# Building a minibinder against a HAD-IA family hydrolase, mutant by mutant

The target is a HAD-IA family hydrolase from Gammaproteobacteria, possibly just one domain of the full protein. HAD enzymes are a large superfamily, best known for phosphoryl-transfer chemistry that relies on a catalytic aspartate.

Target sequence: MNIDFSNIDGVIFDLDGTLVASELNFSVIKSHLGCPAEGDILVHIDSLADKQLQQQAHQYILDQELADAQNAAWLETGKWLVETVADRQLPMAIVTRNSIAATRLKISNNSIPIDLVVTREDAPPKPNPSALLSVARRWNIPPARCLYVGDFIYDQQAAQRAGMQFLMV

The binder is a 73-residue helical minibinder.

Starting design: EKKLLELRKKVIRSWFGESASDEQIEEIAKEESFEEFLEALKKLAKENKYSDEEIDDLIETAEVLYEFYEKEQ

Folding the sequences together gives this model.
Amino acid sequence: MNIDFSNIDGVIFDLDGTLVASELNFSVIKSHLGCPAEGDILVHIDSLADKQLQQQAHQYILDQELADAQNAAWLETGKWLVETVADRQLPMAIVTRNSIAATRLKISNNSIPIDLVVTREDAPPKPNPSALLSVARRWNIPPARCLYVGDFIYDQQAAQRAGMQFLMV
Amino acid sequence: EKKLLELRKKVIRSWFGESASDEQIEEIAKEESFEEFLEALKKLAKENKYSDEEIDDLIETAEVLYEFYEKEQ
């Protein structure tokens, strides 16, 4: 894999499926929460009118994420990419739909050398570009000079909406 | 400028894809002012049944991209 960094001043990574493995079973989670198979879990939870049901749904997702995070390990390509970007001394960030708790555990367990993270608590979920734009603004780097690295169509859509370059892994 | 036109077209294509015709994209991208461009985006988003939250996100995105465009002028 050869990446032309001549037009890139900062790199943003998704976490699950990009940097670390994830074994979350979204079909089981969606079924448990009553979320349609084609629906977004976080959007579904926000649509619940009962505040107590919302809290229970959020806790269920958190429990699933923390269980998954205990054993989530580096993906070989993701590790190589992070090392490559670090060697070039470019700023790095993580943008993830994980909670802060799960994110911190995955980072700690794998010694991921990235301090700037934007999690579920910080911004609307992908494909909403807000998280990516917040990183670009914090870096004062034009979105066109930022690379977003992800493994899913929502990642690609978020990057496109933010005006960023995208690498599918 | 040509760069501004291309920025506006990218915003429309990124959010609407094939739901916006080439003619709509050209018309909206050429709006006389940024404010008129944003209003045209809102109208197109409503026609495509975007939620109020999605419309707010689209407008915020356009505003952020415009801020960076202005810094480069």

Everything here is computed: the structures are models, each effect is read from a predicted interface, and no experiment has confirmed any of it.

The starting design met the target with its first and fourth helices. On helix 1, S14 and W15 lay against the target's R161, and W15 also covered the target's P129. Helix 4 did most of the work. D57 hydrogen-bonded to N128, T61 and V64 sat on L133, and L65 rested on P143. E67 formed a salt bridge with R137, F68 filled a pocket made by R137, N140, I141, P142 and P143, and K71 hydrogen-bonded to N140. The target surface is therefore mixed: greasy patches of leucine, isoleucine and proline, with arginines and asparagines around them.

Each mutant below was made from the best design so far, and compared with it.

## 1. A to G at position 45

A45 sits on helix 3, facing away from the interface, and had no steady contact with the target. Swapping it for glycine removes only a methyl group. Predicted affinity stayed about the same, so the starting design remained the best design so far. G45 made no steady contact either, which fits a position this far from the target.

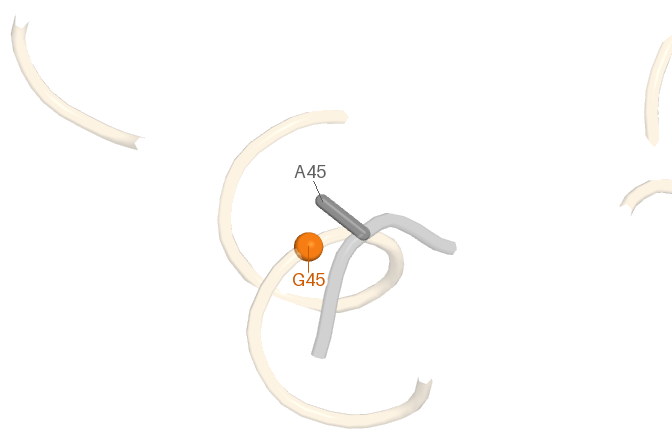
Close-up of the A to G edit at position 45, old side chain in gray and new one in orange; no target residue, blue in these close-ups, is near enough to be drawn. Throughout, dashed lines are the polar contacts of just the one model drawn; the text follows the consensus of the predictions, so the two can differ.

## 2. T to F at position 61, with V to Q at position 64

Both residues are on helix 4. T61 rested on the target's L133, and V64 covered L133 and R137. The edits put a large aromatic at 61 and a polar amide at 64. The mutant ranked far worse and was dropped. The model could no longer place the binder reliably, so there are no new contacts to read. Bulk at 61 and lost greasiness at 64 are both plausible causes, but the pair was never split.

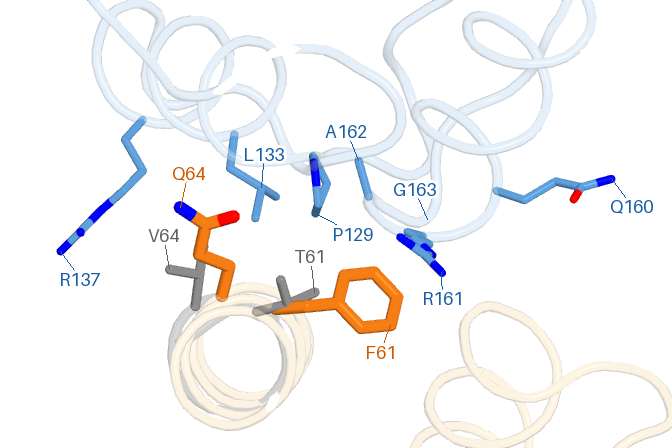
Close-up of the T to F edit at position 61 and the V to Q edit at position 64, laid onto the earlier design's pose, with target residues P129, L133, R137, Q160, R161, A162 and G163.

## 3. K to E at position 2

K2 is near the start of helix 1 and had no steady contact with the target. The edit reverses its charge. Even so, the mutant ranked level with the best design so far, which stayed in place. E2 was just as detached from the target, so its charge probably had little nearby to act on.

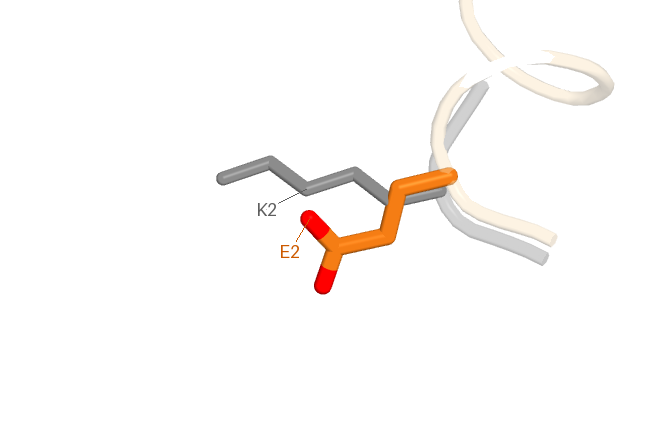
Close-up of the K to E edit at position 2, with no target residue near enough to be drawn.

## 4. F to L at position 68

F68, on helix 4, had the broadest set of contacts in the design: R137, N140, I141, P142 and P143 on the target. Leucine is also greasy, but smaller and without the flat ring. This single edit was predicted to bind far more weakly, and it was not kept. The model lost confidence in the whole pose. Leucine probably fills too little of the space the ring had occupied.

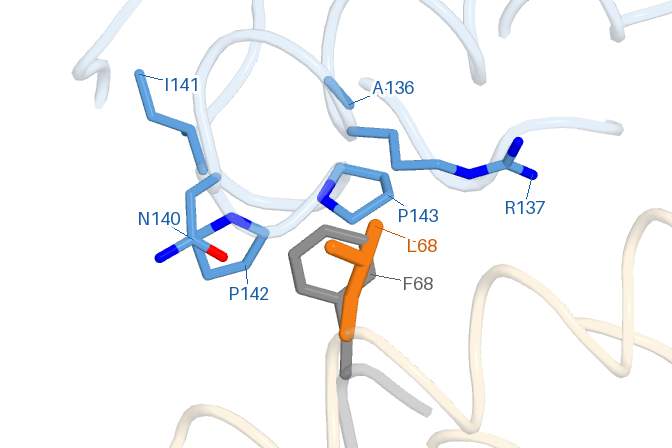
Close-up of the F to L edit at position 68, with target residues A136, R137, N140, I141, P142 and P143.

## 5. S to F at position 14

S14 is on helix 1, right beside W15, and lay against the target's R161. Phenylalanine is much larger. Predicted affinity decreased, and the starting design was still the one to beat. No reliable pose came back, so the contacts can't show what went wrong. A likely reason is that a bulky ring doesn't fit where a small serine had sat close to the target.

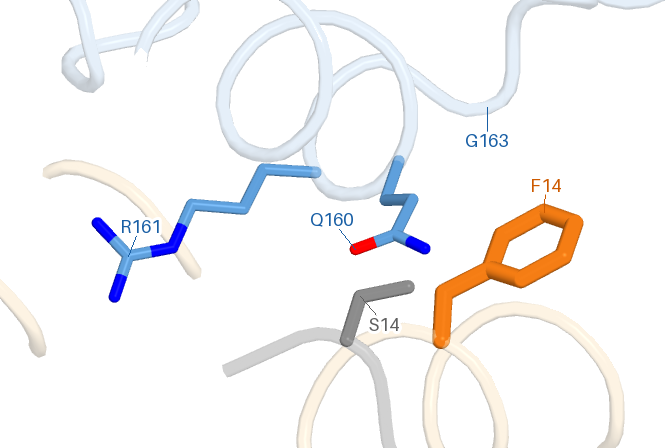
Close-up of the S to F edit at position 14, with target residues Q160, R161 and G163.

## 6. D to E at position 57

D57, on helix 4, hydrogen-bonded to the target's N128 and lay against it. Glutamate keeps the acid and adds one carbon of length. The mutant ranked about the same, so the edit was not carried forward. E57 kept both the hydrogen bond and the packing on N128, which agrees with the flat result.

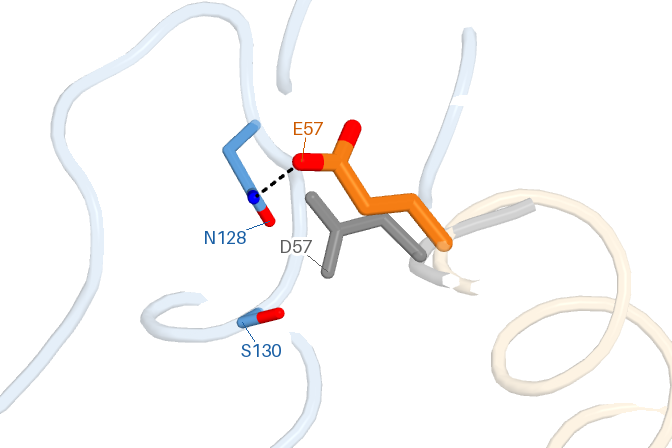
Close-up of the D to E edit at position 57, with target residues N128 and S130.

## 7. V to A at position 64, with F to I at position 68

Here two greasy residues of helix 4 were replaced by other greasy ones. V64 had covered the target's L133 and R137, while F68 sat among R137, N140, I141, P142 and P143. The result was a far worse ranking, and neither edit was kept. Again the model found no dependable pose. Both changes cut side-chain size, which may have left the contact too thin, though this mutant can't divide the blame.

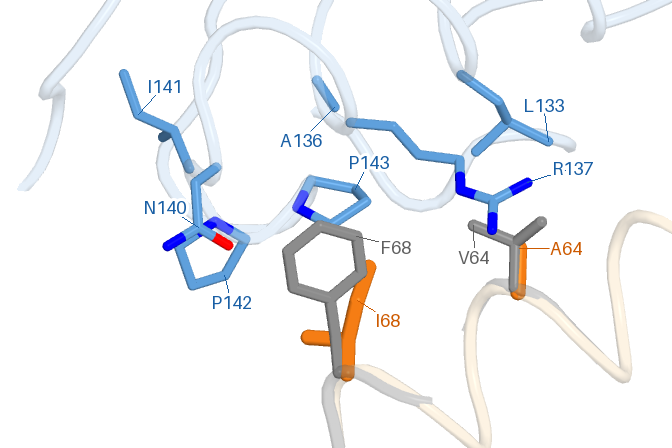
Close-up of the V to A edit at position 64 and the F to I edit at position 68, laid onto the earlier design's pose, with target residues L133, A136, R137, N140, I141, P142 and P143.

## 8. S to G at position 14

This edit returned to S14, the small helix 1 residue lying against the target's R161, and removed its side chain altogether. The mutant was predicted to bind more tightly and became the best design so far. G14 itself only grazed Q160 and R161. The gain appeared next door, where the side chain of W15 now hydrogen-bonded to the backbone of R161. Less bulk at 14 may have let W15 settle closer.

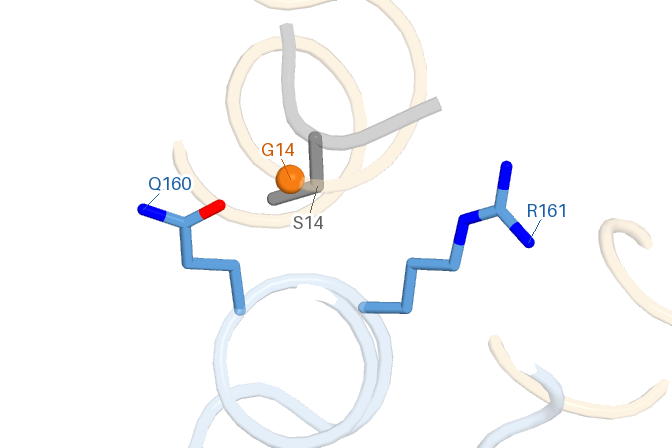
Close-up of the S to G edit at position 14, with target residues Q160 and R161.

## 9. K to Y at position 71

K71, near the end of helix 4, hydrogen-bonded to the target's N140. Tyrosine trades a long, charged chain for a bulky aromatic ring with a hydroxyl. Predicted affinity went down, so the design with G14 stayed in front. Y71 made only slight contact with N140, and the hydrogen bond was gone. That loss is the simplest explanation.

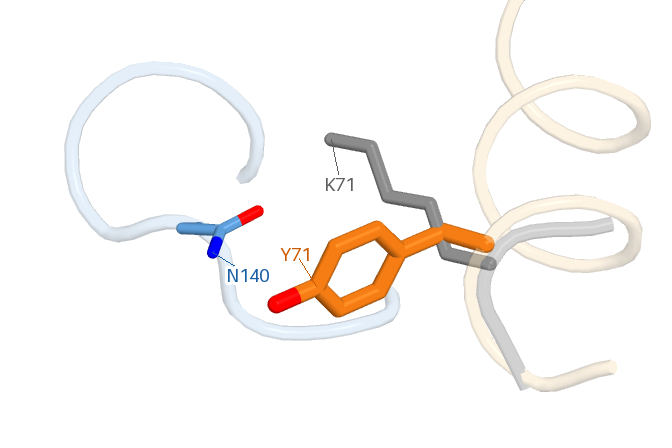
Close-up of the K to Y edit at position 71, with target residue N140.

## 10. E to A at position 72

E72 is one residue further along helix 4, and its touch on the target's P142 was marginal. Alanine removes the charge and most of the side chain. The ranking hardly moved, and the edit was not adopted. A72 had no steady contact, so little was there to lose: an acid has no obvious partner in a proline.

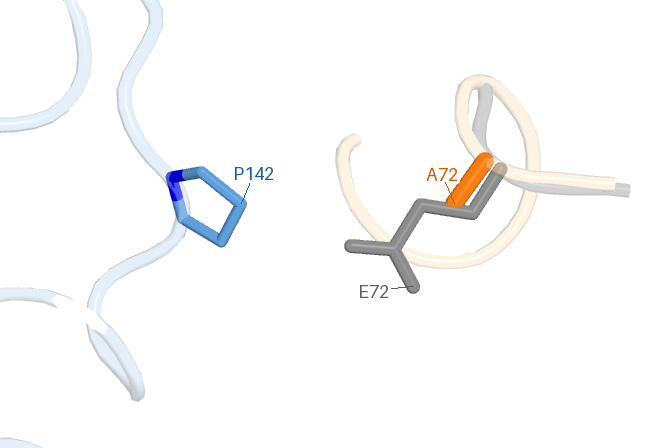
Close-up of the E to A edit at position 72, with target residue P142.

## 11. Y to F at position 50, with E to K at position 67

Y50, in a loop, made a faint contact with the target's R161. E67, on helix 4, held a salt bridge with R137. The edits removed a hydroxyl at 50 and reversed the charge at 67. This mutant ranked worse and was set aside. Neither new residue kept a steady contact. Placing a lysine near an arginine swaps attraction for repulsion, so position 67 is the likelier culprit, but the two edits were not tested apart.

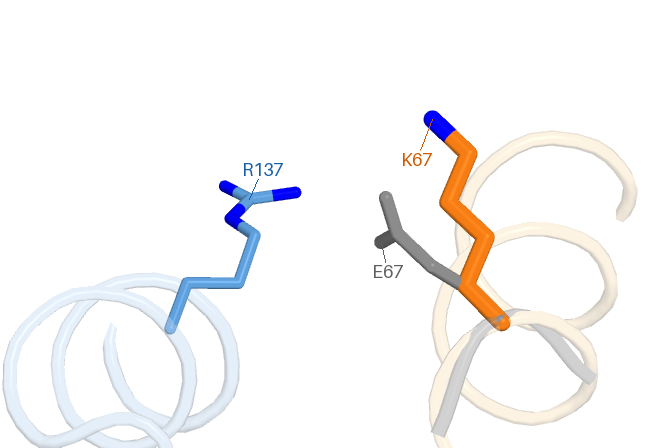
Close-up of the E to K edit at position 67, with target residue R137.

## 12. E to D at position 63

E63 is on helix 4 but had no steady contact with the target. Aspartate keeps the charge on a shorter chain. Predicted affinity was essentially unchanged, and the best design so far stayed as it was. D63 made no steady contact either, in keeping with that result.

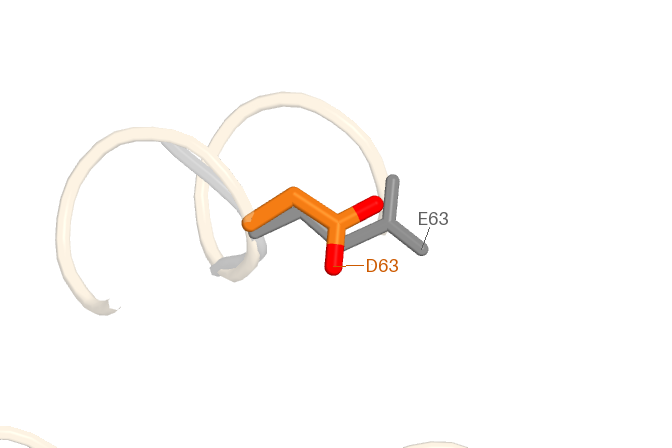
Close-up of the E to D edit at position 63, with no target residue near enough to be drawn.

## 13. K to R at position 10, with D to Q at position 57

K10, on helix 1, lay against the target's G163. D57, on helix 4, hydrogen-bonded to N128. The first edit keeps a positive charge on a larger head group; the second replaces an acid with a neutral amide. Together they ranked better, and both were carried forward. R10 still lay against G163, while Q57 packed on N128 without the hydrogen bond. These contacts don't explain the gain, nor say which edit earned it.

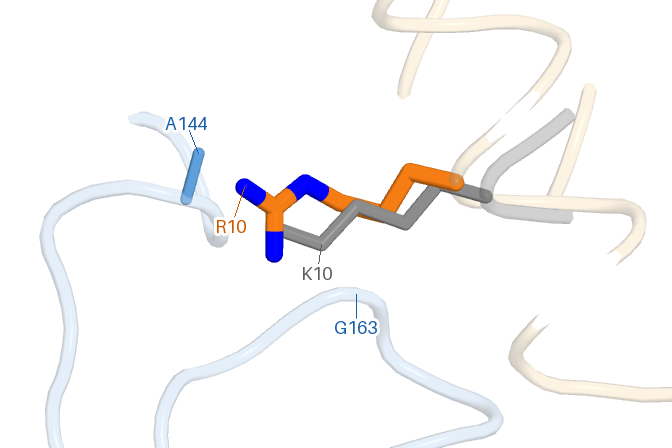
Close-up of the K to R edit at position 10, with target residues A144 and G163.

## 14. L to D at position 65, with F to M at position 68

L65, on helix 4, rested on the target's P143. F68 was in its pocket, now touching A136 as well as R137, N140, I141, P142 and P143. The edits put an acid at 65 and a flexible, unringed side chain at 68. The mutant was predicted to bind far more weakly and was discarded, with no reliable pose. A charge beside proline and the loss of the ring could each have hurt, and the pair leaves their shares unknown.

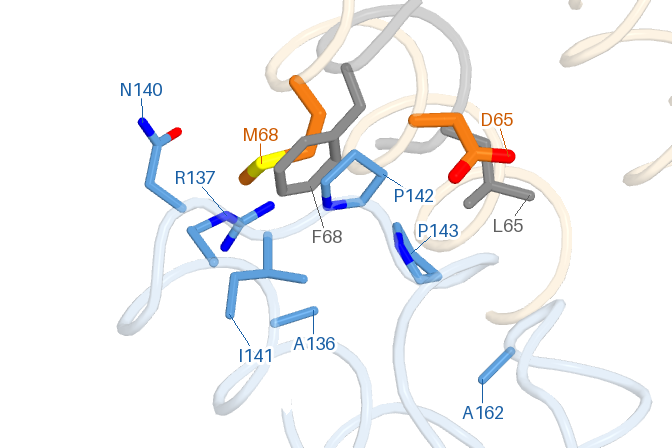
Close-up of the L to D edit at position 65 and the F to M edit at position 68, with target residues A136, R137, N140, I141, P142, P143 and A162.

## 15. L to H at position 65

This time L65, still resting on the target's P143, was changed alone, to a ring that is both flat and polar. The mutant ranked better and became the best design so far. H65 kept the packing on P143, added G163, and its side chain hydrogen-bonded to the backbone of A162. Elsewhere, R10 reached A144, Q57 reached P129 and E60 hydrogen-bonded to S130, while T61 lost its packing on L133. Histidine probably suits this spot because it can pack and hydrogen-bond at once.

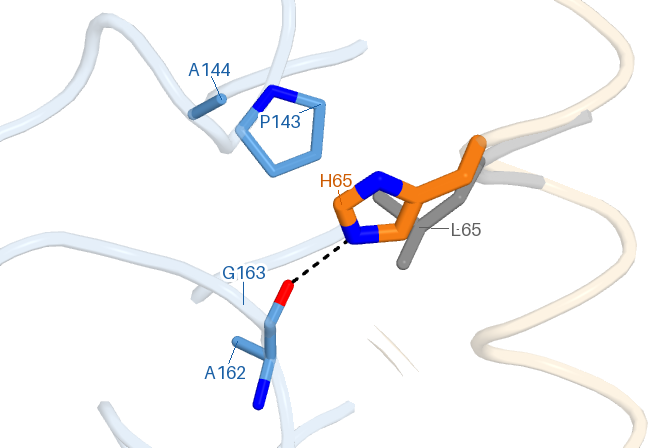
Close-up of the L to H edit at position 65, with target residues P143, A144, A162 and G163.

## 16. R to Q at position 8

R8 is on helix 1 and had no steady contact with the target. Glutamine removes its positive charge. The mutant ranked about the same, so R8 stayed. Q8 made no steady contact either, leaving little reason for a shift.

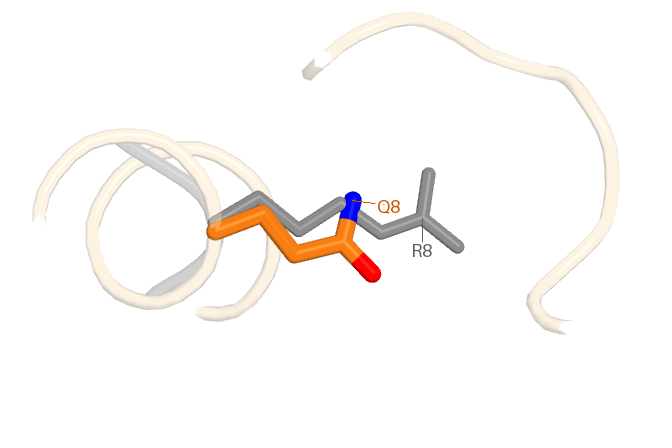
Close-up of the R to Q edit at position 8, with no target residue near enough to be drawn.

## The final design

The overall best was the mutant with H65, which also carried G14, R10 and Q57. It ranked far better than the starting design, and its modelled interface was confident.

Final design: EKKLLELRKRVIRGWFGESASDEQIEEIAKEESFEEFLEALKKLAKENKYSDEEIDQLIETAEVHYEFYEKEQ

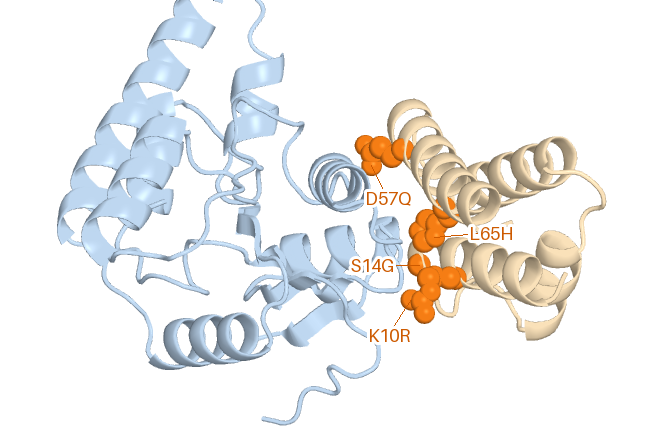
The whole final complex, target in pale blue and binder in pale orange, with the side chains that differ from the start shown as orange spheres.

## What this target wants from a binder

The predictions favor a large aromatic at position 68, in the pocket lined by A136, N140, I141, P142 and P143. Leucine alone failed badly there, and isoleucine and methionine failed in company with other edits. Beside it, V64 covers L133 and R137. Keeping a mid-sized greasy residue there is sensible, though both alternatives were tried only in pairs.

Around that core, polar groups need partners. Position 65 favors a side chain that packs on P143 and also hydrogen-bonds to the target's backbone, as histidine does. K71 is worth keeping for N140, and an acid at 67 suits R137, with some doubt because its reversal came with a second edit. Position 57 accepted aspartate, glutamate and, alongside R10, glutamine.

On helix 1, keep position 14 tiny so that W15 can lie against P129 and R161; W15 itself was never varied. Avoid bulk at 14, and be wary of it at 61. Positions 2, 8, 45, 63 and 72 have little or no contact with the target, and single edits there changed almost nothing, so they are poor places to look for predicted affinity.